User: The target is the DUF2922 domain-containing protein from Anaerosphaera.

Target sequence: MENAKSLELELSDVNEKVLKLSMFDPKDDIAREDIVNFEQAIVSSNVFLGPTGNIKEVSKAYIKEINIKEIL

Starting nanobody, numbered sequentially: QVKLEESGGGSVQTGGSLRLTCAASGRISSIGYVGWFRQAPGKEREFVSGIQWRGSGTGYADSVKGRFTISRDNAKNTVDLQMNSLKPEDTAIYYCAASQLDYAGGLESLYKYWGQGTQVTVSS

This is the structural model for those sequences.
Amino acid sequence: MENAKSLELELSDVNEKVLKLSMFDPKDDIAREDIVNFEQAIVSSNVFLGPTGNIKEVSKAYIKEINIKEIL
Amino acid sequence: QVKLEESGGGSVQTGGSLRLTCAASGRISSIGYVGWFRQAPGKEREFVSGIQWRGSGTGYADSVKGRFTISRDNAKNTVDLQMNSLKPEDTAIYYCAASQLDYAGGLESLYKYWGQGTQVTVSS
């Protein structure tokens, strides 16, 4: 049973450059509010730096799901 | 869900070494990044070191660079922190923590799972 699910995030810095993050095994009912809350935590912390500066926003969020069917 | 158990803590003299192990069990598929934090009496908990579960990325606080080495064994589902050249300032409770993100660094709010902690004491 090798189904894999991740929440893929793109974080844009103040110069529009993107840092990519993956969250493994996200909850089933991810909503816009969850992304907004994550964004606020990241932006307010100053722990995450983008490629060219501070992170300003989550510019993309999507679920990636991989299903593997073994034939042999 | 994910359970983290630290081991390897204890007492050692200045200049000595200890190896901490964090053993993960339960829903291992949720783990993306594992970090070690420490809290000395009267101080805020601080990041020590972290490692990606599925990659090669590692991070260290400046205060431990060159003295501490983090490593991972996915066959055993463990993360080790080798601590060399220990100083009295390293005395603290050491916590293993795991995030579902593939990188979490020193931001505690990103770590969903926490161990109970293990005491490290470095005497003069």

Advisor: All structures and binding outcomes here are computed, not measured, and reflect how a structure prediction model judges the interface.

User: For the first trial, would S30W/D102L/Y103N be predicted to bind less well than the starting design?

Advisor: Yes, far less well. In the parent, Ser30 hydrogen-bonds to target Asp25, Asp102 pairs backbones with target Ser22, and Tyr103 rests against target Phe48. The variant has no reliable pose, so the loss cannot be traced to one change.

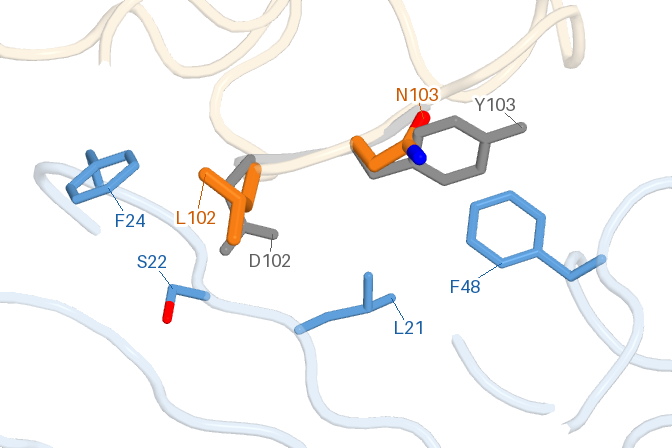
D102L/Y103N overlaid on the parent's pose near target Ser22, Phe24 and Phe48, with old side chains gray, new ones orange and target residues blue. In every panel, a dashed line is a polar contact in that particular model; only those that persist from model to model count as bonds in the text.

User: Does S29Y strengthen or weaken the modelled complex?

Advisor: It does neither. Ser29 in CDR1 only grazes target Phe24 and Asp25. Tyrosine lies against Asp25, as binder Ser30 now does, but the extra contact brings no clear gain, and the parent stays.

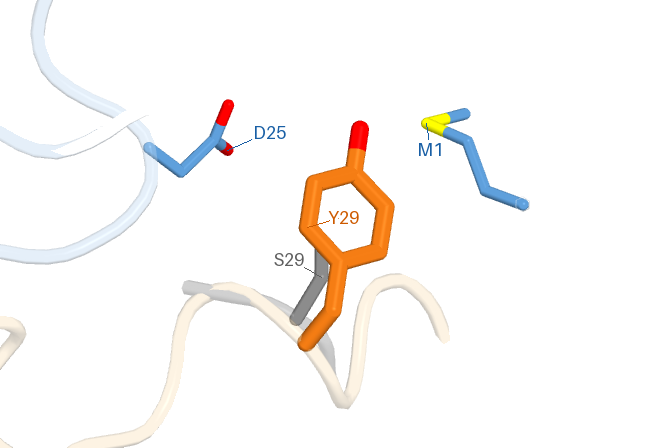
S29Y with target Met1 and Asp25.

User: With L101E/L107F, would you expect a stronger or weaker binder?

Advisor: Much weaker, with no dependable pose. In CDR3, Leu101 packs against target Met23 and Phe38, and Leu107 against target Val47. A charge is probably costly in that oily patch, though the larger ring at 107 could also contribute.

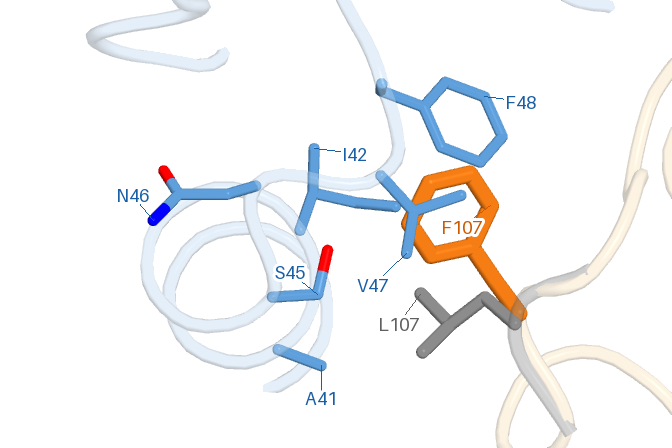
L107F overlaid on the parent's pose near target Val47 and Phe48.

User: Would S30I/L110V bind less well than the parent?

Advisor: Yes, it is predicted to. Ile30 touches target Asp25 but cannot make serine's side-chain hydrogen bond. Position 110 shifts from target Phe48 to Phe38, while binder Leu107 picks up Phe48. Either the lost bond or the repacking could be responsible.

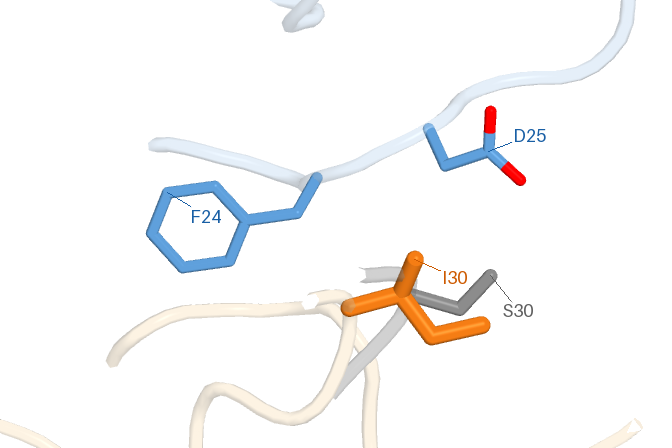
S30I with target Phe24 and Asp25.

User: Does I31V strengthen or weaken the predicted complex?

Advisor: Neither. Both side chains merely brush target Phe24, so trimming a carbon seems to matter little. Ile31 stays.

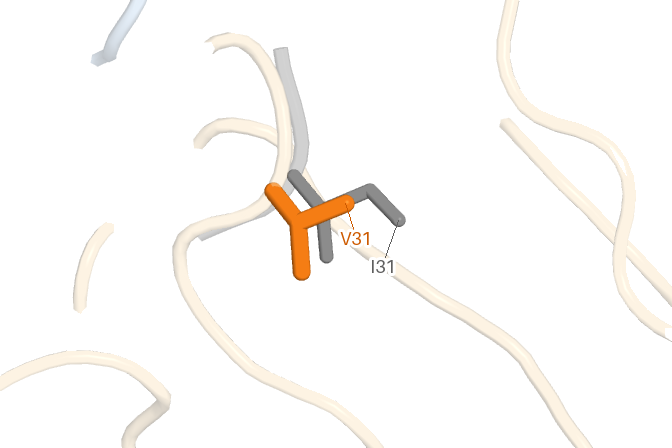
I31V, with no target residue close enough to draw.

User: Would you call S29T/G32A/L101I stronger or weaker?

Advisor: Weaker in the prediction, and its placement is uncertain. Binder Ser29 and Gly32 hardly reach the target, whereas Leu101 sits on target Met23 and Phe38. Isoleucine branches nearer the backbone and may fit there poorly, but the changes are not separated.

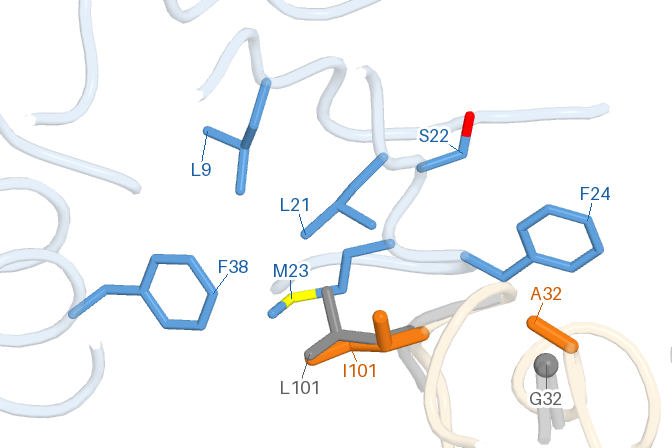
G32A/L101I with target Leu21, Met23, Phe24 and Phe38.

User: Is Q100R/L101F/L110Y expected to bind less well?

Advisor: Yes, by a wide margin. The parent's Gln100 hydrogen-bonds to the backbone of target Phe24 and Asp25, while Leu101 and Leu110 cover hydrophobic target residues. Enlarging all three may crowd the interface, but no trustworthy pose shows how.

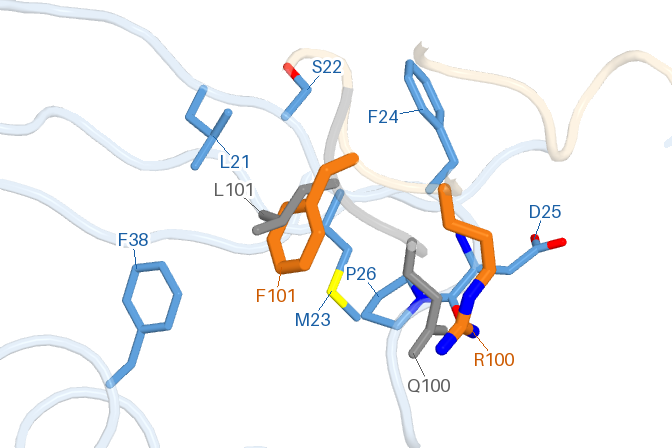
Q100R/L101F with target Met23, Phe24, Asp25 and Phe38.

User: What does S29Y/L101F do to the complex?

Advisor: It is predicted to strengthen it, and becomes the parent. Phe101 keeps target Met23 and Phe38 and adds Leu21, while Tyr29 meets target Ala4 and Asp25. Binder Gln100 gains target Met23, though Tyr103 leaves target Phe48. Since S29Y alone was neutral, the ring at 101 probably helps by filling the hydrophobic patch more fully.

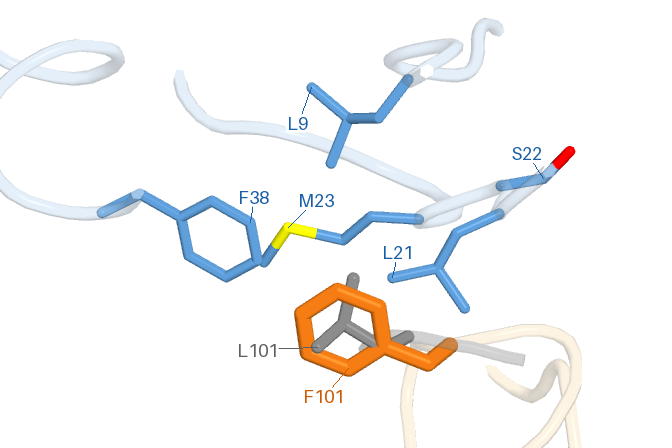
L101F with target Leu21, Met23 and Phe38.

User: Would G32F/L107Y make a stronger or weaker binder?

Advisor: A far weaker one, as modelled, with no settled pose. Gly32 only skims target Phe24, and Leu107 now lies against target Val47 and Phe48. There may be too little room for a ring at either site.

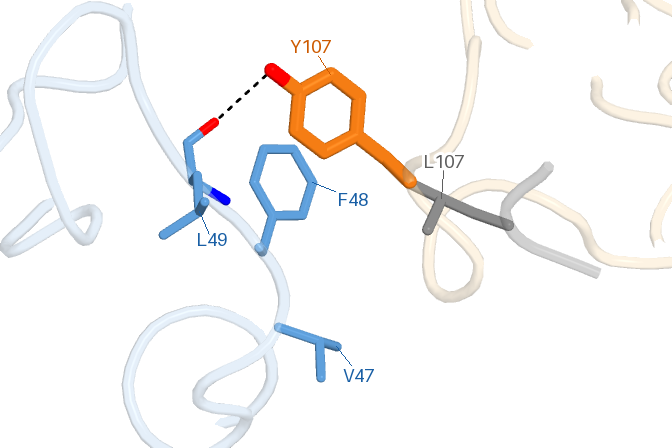
L107Y with target Val47, Phe48 and Leu49.

User: Would F101V/L107I/L110F bind less well than the parent?

Advisor: Yes, the prediction is much poorer and gives no reliable placement. Valine probably cannot span target Leu21, Met23 and Phe38 as Phe101 does, and the other changes reshape the surface facing target Phe48. Staying hydrophobic does not appear to be enough.

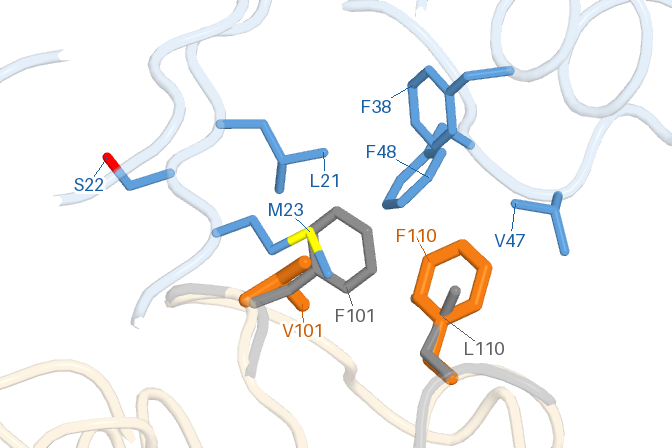
F101V/L110F overlaid on the parent's pose near target Met23, Phe38 and Phe48.

User: Does Y29D/F101W strengthen or weaken the complex?

Advisor: It weakens the predicted complex. Trp101 reaches further, adding target Leu7, Leu9 and Ser22. However, Asp29 gives up tyrosine's contacts with target Ala4 and Asp25, and binder Ser30 loses its hydrogen bond to Asp25. Repulsion between the aspartates or an oversized tryptophan could explain it.

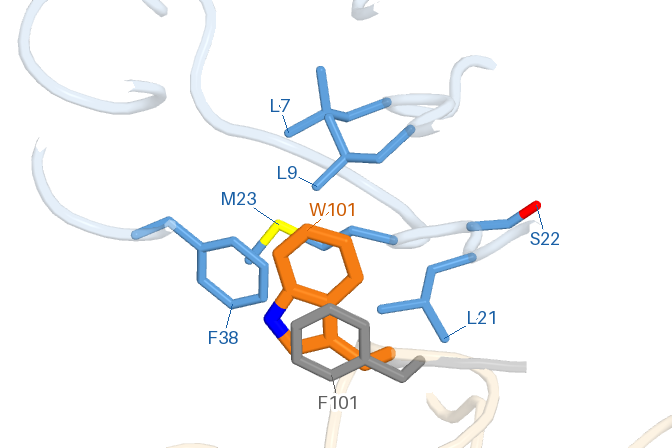
F101W with target Leu7, Leu9, Leu21, Met23 and Phe38.

User: And Y29I, stronger or weaker?

Advisor: Neither; predicted binding is comparable. Isoleucine keeps target Asp25 and trades Ala4 for Glu2, suggesting that this position does not need a ring. Tyr29 stays.

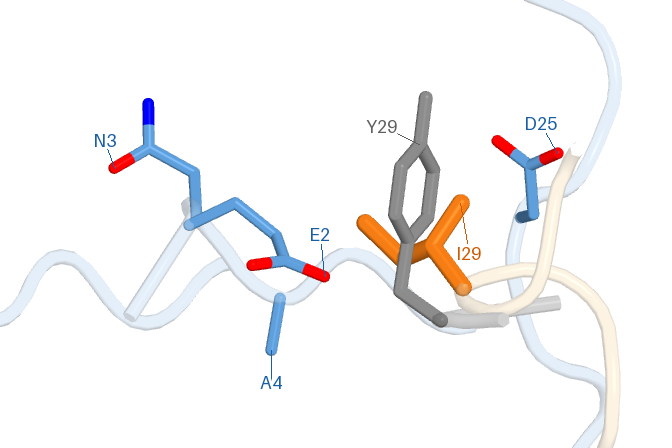
Y29I with target Glu2, Ala4 and Asp25.

User: Would L107A bind less well?

Advisor: No, it is predicted to bind better, and becomes the parent. Alanine gives up leucine's packing on target Val47 and Phe48, just grazing Val47, but binder Phe101 now reaches Phe48. The smaller side chain may let that ring settle in.

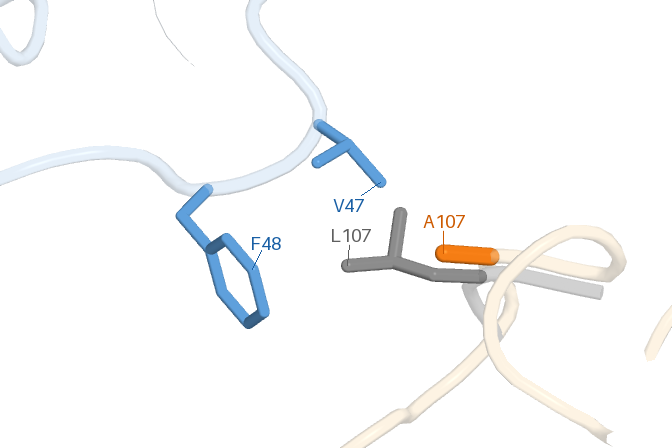
L107A with target Val47 and Phe48.

User: Does F101L/A107G strengthen or weaken the modelled complex?

Advisor: It does neither, so the parent stays. Leu101 holds target Leu21 and Met23 but loses Phe38 and Phe48, and Gly107 still only brushes target Val47. Binder Tyr103 takes over Phe48 and Leu110 gains target Ala41 and Ser45, which may compensate.

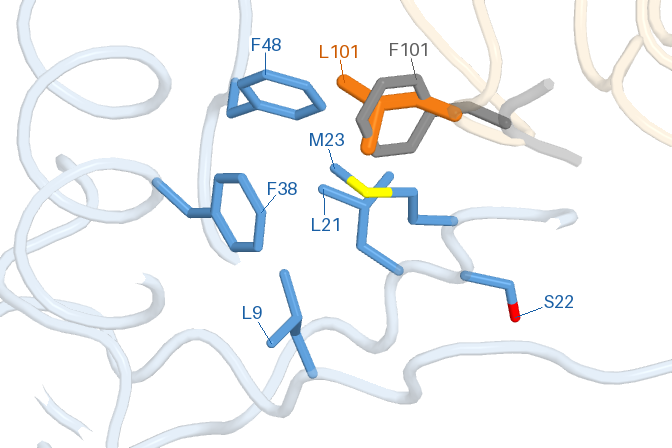
F101L with target Leu21, Met23, Phe38 and Phe48.

User: Would you expect S30R/D102T to be stronger or weaker?

Advisor: Far weaker. Arg30 forms a salt bridge with target Asp25, but binder Arg27 loses its own, so the bridge only changes hands. Thr102 keeps the bonds to target Ser22 and adds Phe24, while binder Phe101 loses target Phe48. These shifts do not fully explain so large a drop.

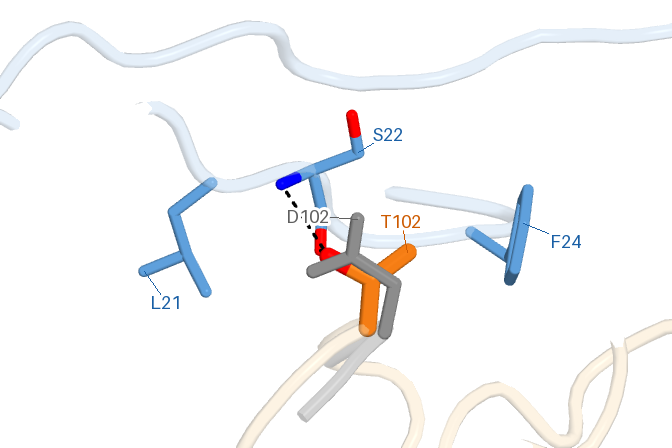
D102T with target Leu21, Ser22 and Phe24.

User: Would G106N bind less well than the parent?

Advisor: No, about as well in the prediction. Neither residue at this CDR3 position makes lasting contact with the target, and the parent is kept.

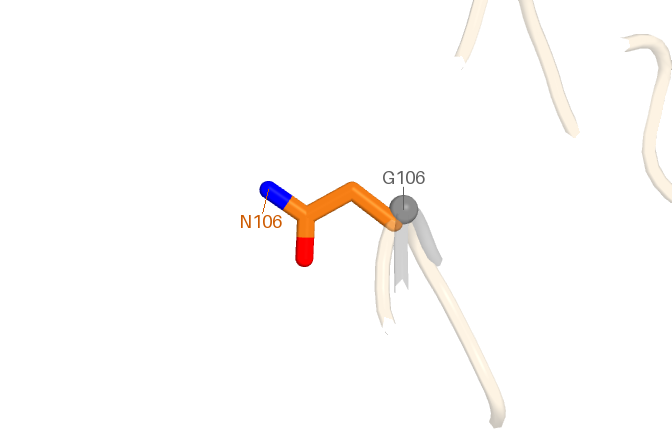
G106N, with no target residue near enough to draw.

User: How does S30Y/S109I affect the complex?

Advisor: It is predicted to weaken it greatly, leaving no credible pose. Tyrosine may be too large to reproduce Ser30's hydrogen bond to target Asp25. Ser109 scarcely touches target Val47, but bulk there could also interfere.

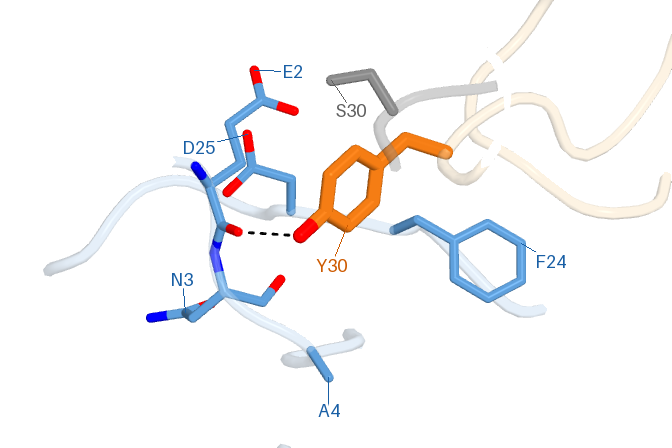
S30Y with target Glu2, Ala4, Phe24 and Asp25.

User: Would D102S/G105Y/G106N be a stronger or weaker binder?

Advisor: Stronger, by prediction, and all three changes are kept. Ser102 retains the backbone bonds to target Ser22 and adds packing on Phe24, while Tyr105 and Asn106 make no steady target contact. G106N alone was neutral, so removing the charge at 102 or stiffening the loop may help. Thr102 made the same contacts in a much poorer variant, so contacts alone do not explain the gain.

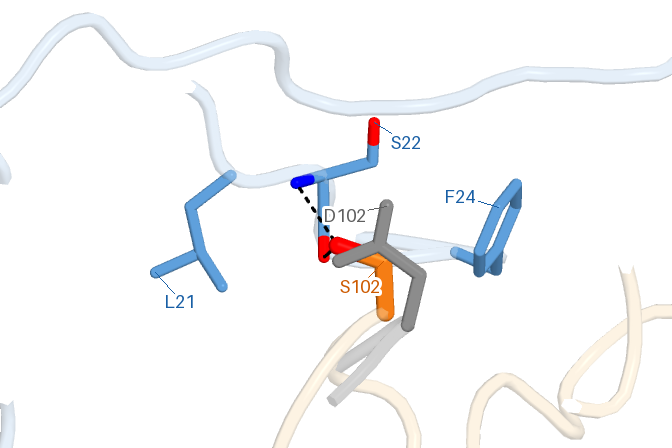
D102S with target Leu21, Ser22 and Phe24.

User: Which design is best overall?

Advisor: That last one, carrying S29Y/L101F/D102S/G105Y/G106N/L107A. It is predicted to bind far better than the start, with moderate confidence in the interface.

Final sequence: QVKLEESGGGSVQTGGSLRLTCAASGRIYSIGYVGWFRQAPGKEREFVSGIQWRGSGTGYADSVKGRFTISRDNAKNTVDLQMNSLKPEDTAIYYCAASQFSYAYNAESLYKYWGQGTQVTVSS

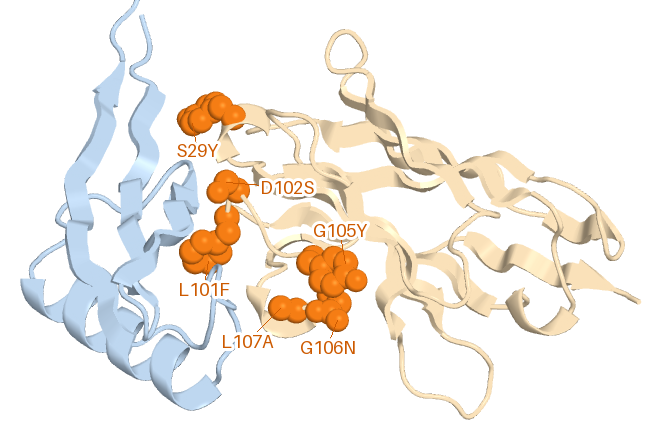
The final complex, with the target pale blue, the binder pale orange and side chains that differ from the start as orange spheres.

User: What does this target want from a binder?

Advisor: The predictions favor a CDR3 that pairs with the target strand, through Gln100 at target Phe24 and a residue such as serine at 102 opposite target Ser22. Between them, position 101 needs a sizable hydrophobic side chain: phenylalanine covers target Leu21, Met23, Phe38 and Phe48, though leucine was comparable alongside Gly107. A small residue is favored at 107, with Leu110 against target Val47 and Phe48.

Outside CDR3, the favored designs hold target Asp25 with Arg27's salt bridge and Ser30's hydrogen bond, and rest Arg54 on target Phe24. Positions 29, 31 and 106 tolerate some variation.

The predictions argue against replacing Ser30 or Leu110, putting rings at 107, or placing charged or beta-branched residues at 101, although each of those was tried only alongside other changes.